Designing a nanobody against ribosomal protein bS16

The target is small ribosomal subunit protein bS16 from Buchnera aphidicola subsp. Baizongia pistaciae: MVKIRLVRLGAKKRPFYKIVIADSRYPRNGKFIEKIGFFKPLLSIKHPPQICINTLRITHWIKNGAIMSKRVKKLVKIHSYINKKIK

The starting nanobody, numbered sequentially along its chain, is: QVQLVESGGGMVQPGGSLRLSCAASGFILEYFNMHWVRRAPGKGPEWVSTIRLFGDTIYYADSVKGRFTISRDNAKNTLYLQMNSLKPEDTALYYCAKEGISLSGSGSSSLYWGQGTQVTVSS

Predicted structure:
């Protein structure tokens, strides 16, 4: 089973998340198939929150049966919503 | 288009309470960091409180901690600020503000806000 999930990273001061494609057969703390984006939730005067998603790659994996976590689904919704408004 | 309409201000005695509302239209409020900012007469803007997107983290300025509570109702697309134990120094025009999100990592921050709602605390 292939999942799309967040991997929390970061130093104490600047946590952020990678958005990754992971096979459930892999150890949870080790390998993933592909990094397809990131999410930086930090609030800063100098650094707005960032949501970066490779839409071609995430679409590919979803079409091939990858299951998104709840948090990934929400980030994808926000990304799509903002992307449509920019265009 | 983005619109923010603040309401619920008024005159109160010291120690009183008010609940401010910020009705949002043109965007899904839950998706964005939202702030309350106030401007006292003759002074620059002062940050008051923040609720992070999805409501999972809340921040307050030291001057209002324990007295003010930020919240939101996603079904009504409305942000709130419950203000208790009000002091004369809380007198200000209060704005809610929407913070933009960067998709590319190189965009600048942008804030949208309304006209504000006046809060006056007089002895």
């Amino acid at each position: 089973m292939v999942k799309i999930r967040l991997v929390r990273l970061g130093a104490k001061k600047r946590p952020f998340y990678k958005i990754v494609i992971a096979d459930s057969r892999y150890p949870r703390n080790g390998k993933f198939i592909e990094k397809i984006g990131f999410f930086k939730p930090l609030l800063s005067i100098k650094h707005p929150p960032q949501i970066c998603i490779n839409t071609l790659r995430i679409t590919h994996w979803i079409k091939n049966g990858a299951i998104m976590s709840k948090r990934v689904k929400k980030l994808v919704k926000i990304h799509s919503y903002i992307n449509k408004k920019i265009k | 288009q983005v619109q923010l309409v603040e309401s619920g201000g008024g005159m109160v005695q010291p120690g009183g309470s008010l609940r401010l509302s910020c009705a949002a239209s043109g965007f899904i409020l839950e998706y964005f960091n939202m702030h309350w900012v106030r401007r006292a007469p003759g002074k620059g803007p002062e940050w008051v409180s923040t609720i992070r997107l999805f409501g999972d983290t809340i921040y307050y300025a030291d001057s209002v901690k324990g007295r003010f509570t930020i919240s939101r109702d996603n079904a009504k697309n409305t942000l709130y600020l419950q203000m208790n134990s009000l002091k004369p120094e809380d007198t200000a025009l209060y704005y809610c503000a929407k913070e933009g999100i960067s998709l590319s990592g190189s965009g600048s921050s942008s804030l949208y806000w309304g006209q504000g709602t006046q809060v006056t605390v007089s002895s």

Every structure and every shift in binding here comes from computation, with nothing measured.

1. What happens when the starting nanobody, our first template, takes L103->F in CDR3? By the model, it becomes less likely to bind. Neither version has a reliable placement on the target, so contacts cannot explain why the aromatic ring fares worse.

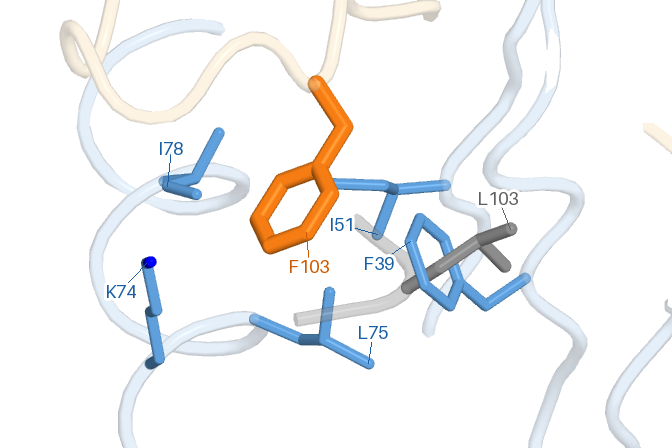
L103->F near target F39, I51 and I78, with the old binder overlaid on the new pose, the old side chain gray, the new orange and target residues blue. These views use one predicted model apiece and draw its polar contacts as dashes; the discussion ignores those that don't recur across predictions.

2. How does N33->D in CDR1 fare? Predicted binding is again less likely. The replacement adds a negative charge with little change in shape, but the nanobody still has no dependable position from which to read its effect.

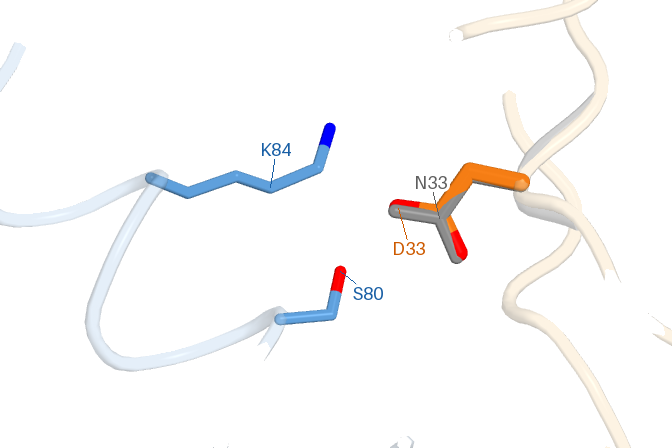
N33->D near target S80 and K84, with the old binder overlaid on the new pose.

3. What about E99->Q in CDR3? The model finds this design far more likely to bind, and it becomes the template. A defined complex appears, with Q99 hydrogen bonding to the backbone of target S44 and I45 and resting against P48 and P49. A neutral amide can donate hydrogen bonds as well as accept them, which may suit this loop better than glutamate's charged tip.

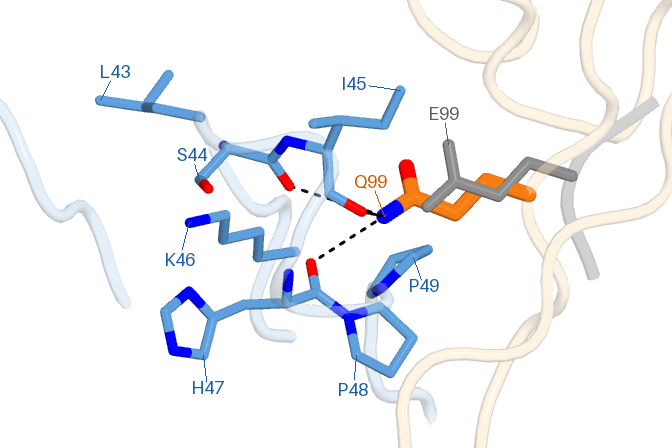
E99->Q beside the target stretch from L43 to P49.

4. Does shortening a CDR1 acid with E30->D matter? The modelled chance of binding hardly moves, so the template stays. E30 has no lasting partner, whereas D30 forms a salt bridge with target K74. Binder F54 also gains target R71 while binder Y59 loses target L43, so the changes may offset one another.

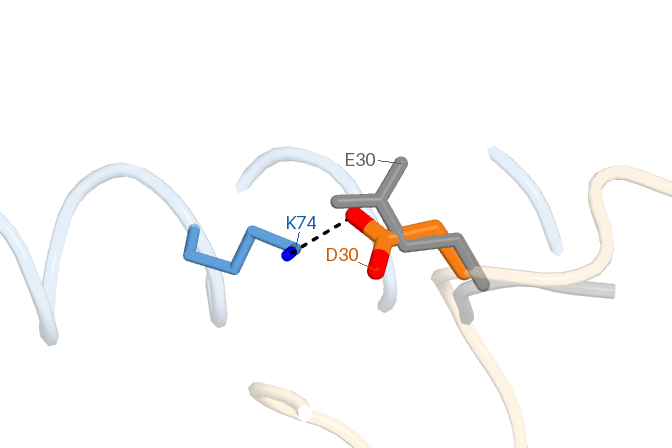
E30->D with target K74.

5. What does I101->L, a swap between isomers in CDR3, do? It leaves the nanobody less likely to bind, by the model. I101 touches target P49, I51 and I82, spanning a loop, a strand and a helix. Leucine loses I82, suggesting that shape matters here as well as hydrophobicity.

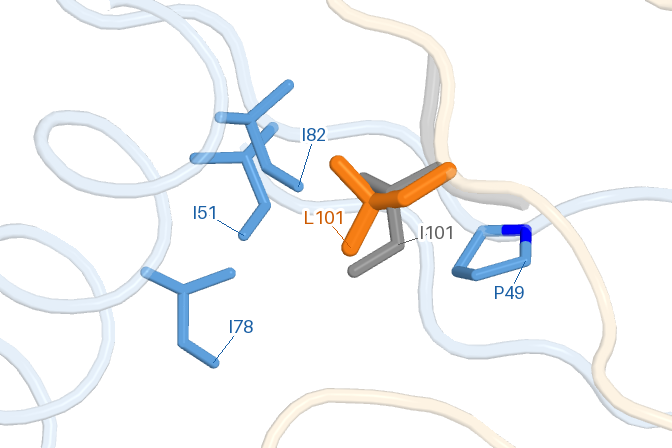
I101->L among target P49, I51, I78 and I82.

6. What follows from combining F32->N and H35->L in CDR1 with G100->M in CDR3? Binding is predicted to be far less likely. In the template, F32 lies against target Y81 and I82, H35 meets I45, and G100 grazes P48 and P49. The variant cannot be placed with confidence, and this round cannot assign the blame to any one replacement.

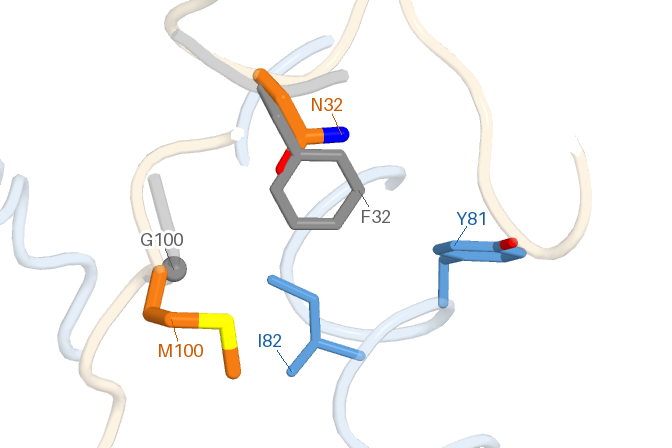
F32->N and G100->M with target Y81 and I82.

7. And Y59->W in CDR2, together with L103->A and S108->Y in CDR3? The model rates the trio less likely to bind. L103 reaches target I51, H79 and I82, while alanine keeps only I82. Binder position 59 trades target L43 for L42, and Y108 brushes P48 where serine had no partner. Lost hydrophobic packing at 103 is a plausible cost, though it is not isolated.

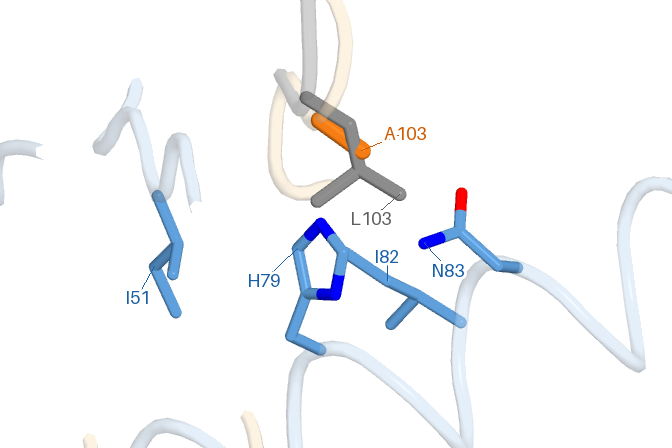
L103->A with target I51, H79, I82 and N83.

8. How does CDR2 respond to F54->L? The design is about as likely to bind as before, by the model, and the template keeps F54. Both side chains lie against target K74 and I78, and binder D56 gains a salt bridge with target R71. An aliphatic group seems able to stand in for the ring along this helix.

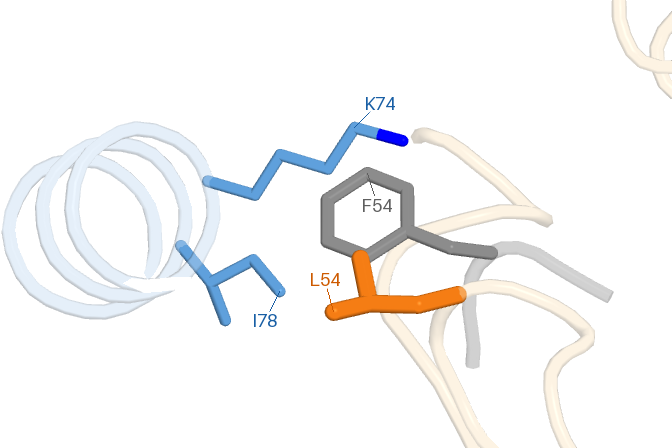
F54->L against target K74 and I78.

9. What if CDR3 takes G100->L, I101->L and S102->V at once? The computed likelihood of binding falls. L100, like glycine, only skims target P48 and P49. V102 keeps serine's backbone hydrogen bonds to target P49 and I51 and its contact with Q50, adding P48. L101 again loses target I82, which may account for the decline, given round 5.

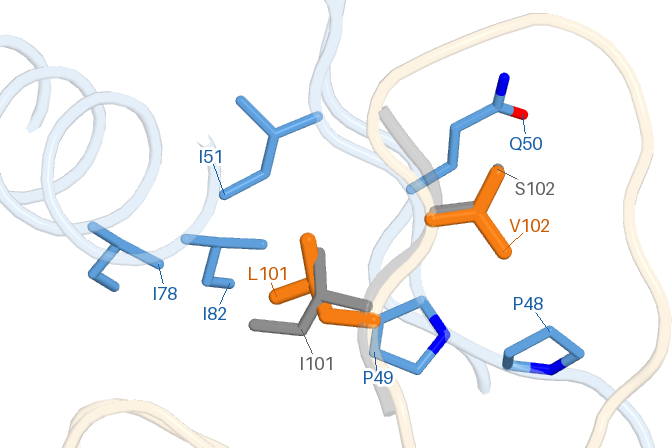
S102->V and I101->L with target P48 through I51, I78 and I82.

10. What comes of the bulky replacement Q99->W? It is less likely to bind, according to the model. Tryptophan keeps the hydrogen bond to target I45, loses the one to S44, and spreads across K46 through P49. Binder N33 and S104 also gain hydrogen bonds, to target P41 and Q50 respectively. The contacts do not readily explain the decline, though the lost bond may contribute.

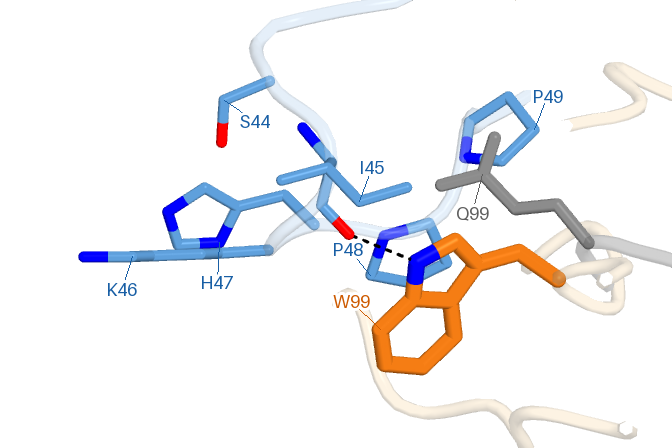
Q99->W along target S44 through P49.

11. Where do G26->V and Y31->H in CDR1, joined by Q99->D, lead? The model makes binding far less likely, and the complex is no longer well defined. The template has a backbone hydrogen bond from G26 to target K85, Y31 against target I78 and Y81, and Q99 bonded to the target loop. An acid at 99 recalls the starting glutamate, but any of these replacements could be responsible.

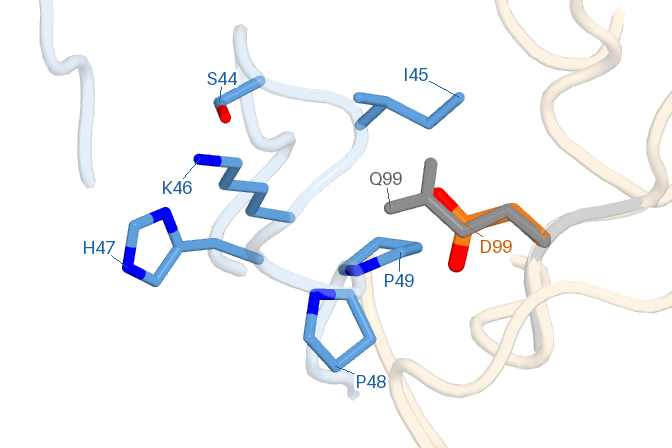
Q99->D overlaid on the earlier pose, beside target S44 through P49.

12. How does a nonpolar side chain do there, with Q99->L alone? This nanobody is far less likely to bind, by the model, and has no trustworthy placement. Leucine is near glutamine in size but cannot make its side-chain hydrogen bonds to target S44 and I45. Merely removing the original charge therefore seems insufficient.

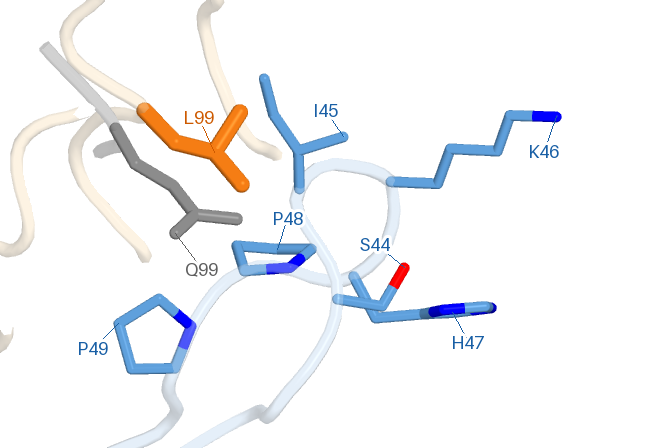
Q99->L overlaid on the earlier pose, beside target S44 through P49.

13. What does a flexible side chain bring in I101->M? Binding becomes less likely in the prediction. Methionine meets target P49, I51 and I82 just as isoleucine does, so the partners alone give no explanation. Taken with leucine's result, this hints that isoleucine's stiffer, beta-branched shape fits the site better.

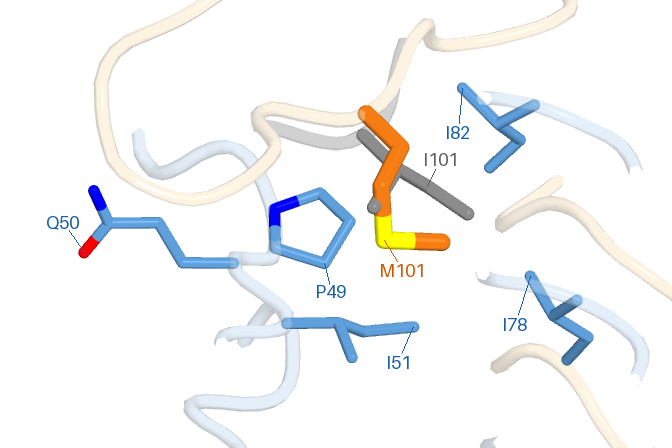
I101->M among target P49, Q50, I51, I78 and I82.

14. And the small, polar replacement Q99->S? The model judges it far less likely to bind, and its position on the target becomes uncertain. Serine can hydrogen bond, but may be too short to reach the backbone of target S44 and I45. Of the residues tried at 99, only glutamine and tryptophan combine reach with a hydrogen bond donor, and only they give a defined complex.

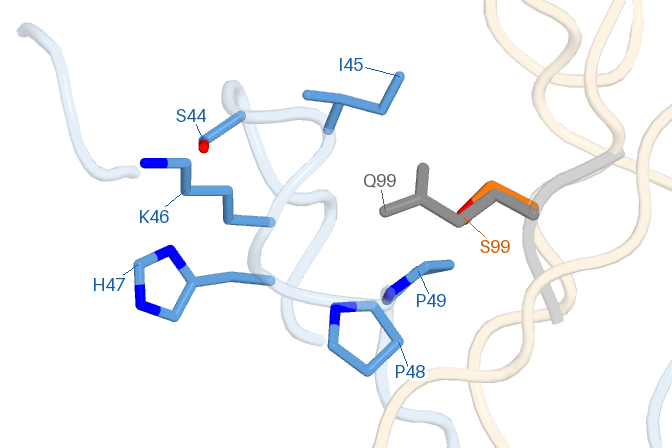
Q99->S overlaid on the earlier pose, beside target S44 through P49.

15. What is the effect of F32->M in CDR1? By the model, the nanobody is less likely to bind. Phenylalanine contacts both Y81 and I82 on the target helix, while methionine retains only I82. The broad ring probably covers these neighbours in a way that a slender chain cannot.

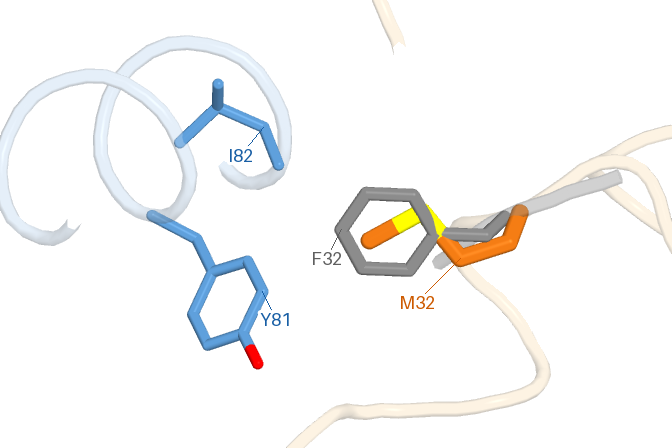
F32->M against target Y81 and I82.

16. What happens when E30->D returns alongside I58->A in CDR2 and S102->R in CDR3? The combination is predicted to be more likely to bind, and all three enter the template. D30 makes its salt bridge with target K74, while position 58 has no stable target contact before or after. R102 preserves the backbone pairing with target P49 and I51 and the packing against Q50, adding a hydrogen bond to Q50 and contact with P48. Since E30->D alone changes little, arginine is a tempting explanation, but its share is not isolated.

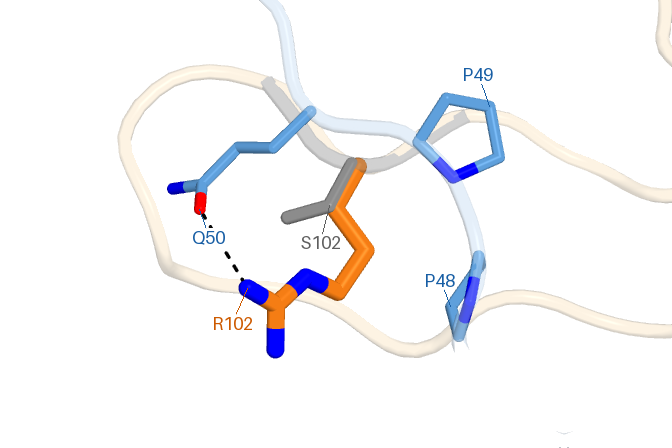
S102->R with target P48, P49 and Q50.

17. How does this template take F32->D? It becomes far less likely to bind, in the model's estimate, and no reliable complex remains. A short, charged group replaces the ring that lay against target Y81 and I82. It probably gives up that packing and is also costly to withdraw from water.

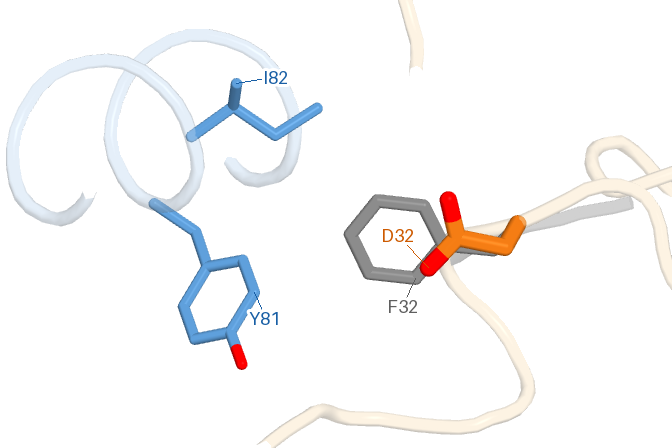
F32->D with target Y81 and I82.

18. What of Y59->W with S104->A and G105->P in CDR3? Predicted binding is about equally likely, so none is carried forward. A104 keeps serine's backbone bond to target I51 and adds contact with F38, while P105 gives up glycine's faint touch on Q50. W59 reaches target L43, which Y59 does not in this template. Binder R52 shifts from target P41 to L43 and binder N33 loses P49, so gains and losses may balance.

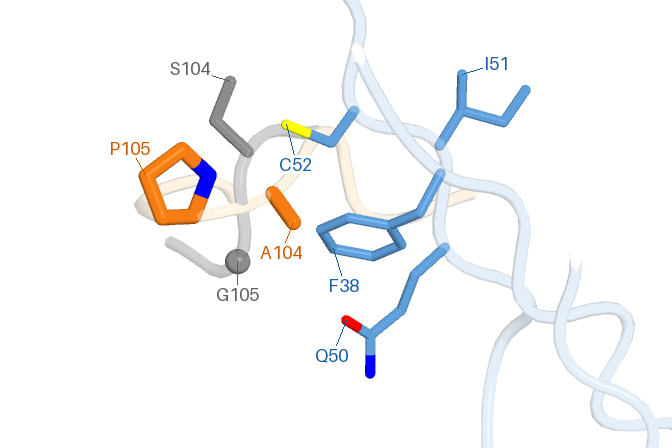
S104->A and G105->P with target F38, Q50, I51 and C52.

19. What does N33->D do in the present background? The model finds it more likely to bind, and it joins the template. Position 33 moves from target P49 to L42. Binder R52 exchanges packing against target P41 for a hydrogen bond to the L42 backbone. The backbones of binder D30 and L53 gain hydrogen bonds to target K74, although L53 loses F39 and P49. D33 forms no salt bridge, so the benefit may come from this rearrangement. The same replacement is unfavorable in round 2, which shows how much its effect depends on the surrounding sequence.

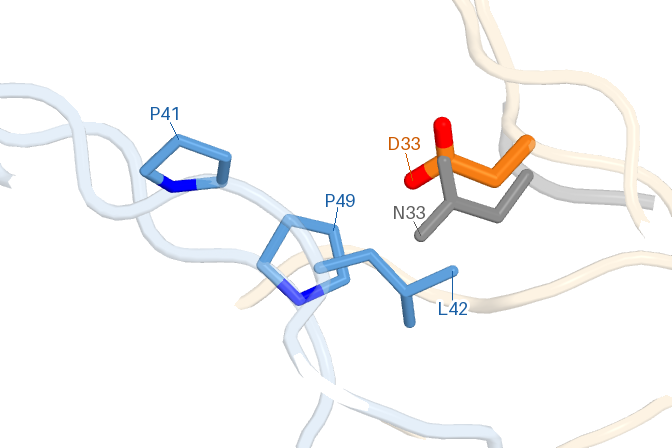
N33->D with target P41, L42 and P49.

The best design overall carries E30->D, N33->D, I58->A, E99->Q and S102->R. It has a confidently modelled interface and is predicted to be far more likely to bind than the start: QVQLVESGGGMVQPGGSLRLSCAASGFILDYFDMHWVRRAPGKGPEWVSTIRLFGDTAYYADSVKGRFTISRDNAKNTLYLQMNSLKPEDTALYYCAKQGIRLSGSGSSSLYWGQGTQVTVSS

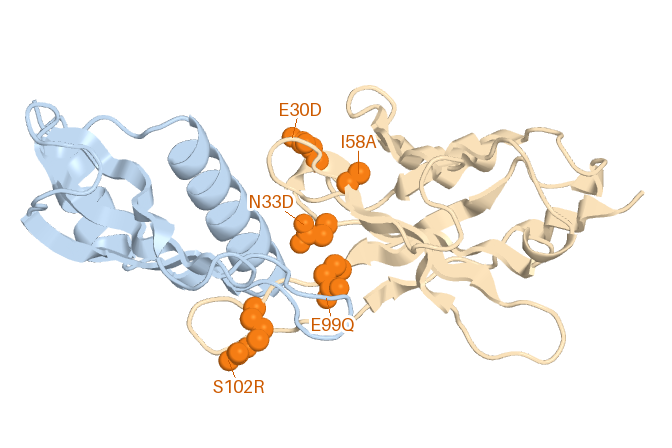
The whole final complex, with the target pale blue, the binder pale orange and side chains that differ from the start as orange spheres.

What, then, does this target want from a binder? Along its loop from L42 to P49, the predictions favor glutamine at binder position 99. That residue hydrogen bonds to the loop backbone when first introduced, and in the final complex it nestles against L42, P48 and P49. Acids, leucine and serine are choices to avoid there, and tryptophan also falls short. Binder positions 102 and 104 pair with the target backbone around P49 and I51, and that pairing survives several side-chain changes. R102 is favored in company with D30 and A58, and D33 is favored once the other retained replacements are present.

Around target I82, the predictions favor hydrophobic side chains of particular shapes: isoleucine at binder 101, phenylalanine at 32 and probably leucine at 103. Nearer target K74, binder 54 accepts phenylalanine or leucine, and D30 supplies a salt bridge that does little alone. The predictions disfavor leucine or methionine at 101 and methionine or aspartate at 32, and they do not reliably reward a side chain just for touching more of the target.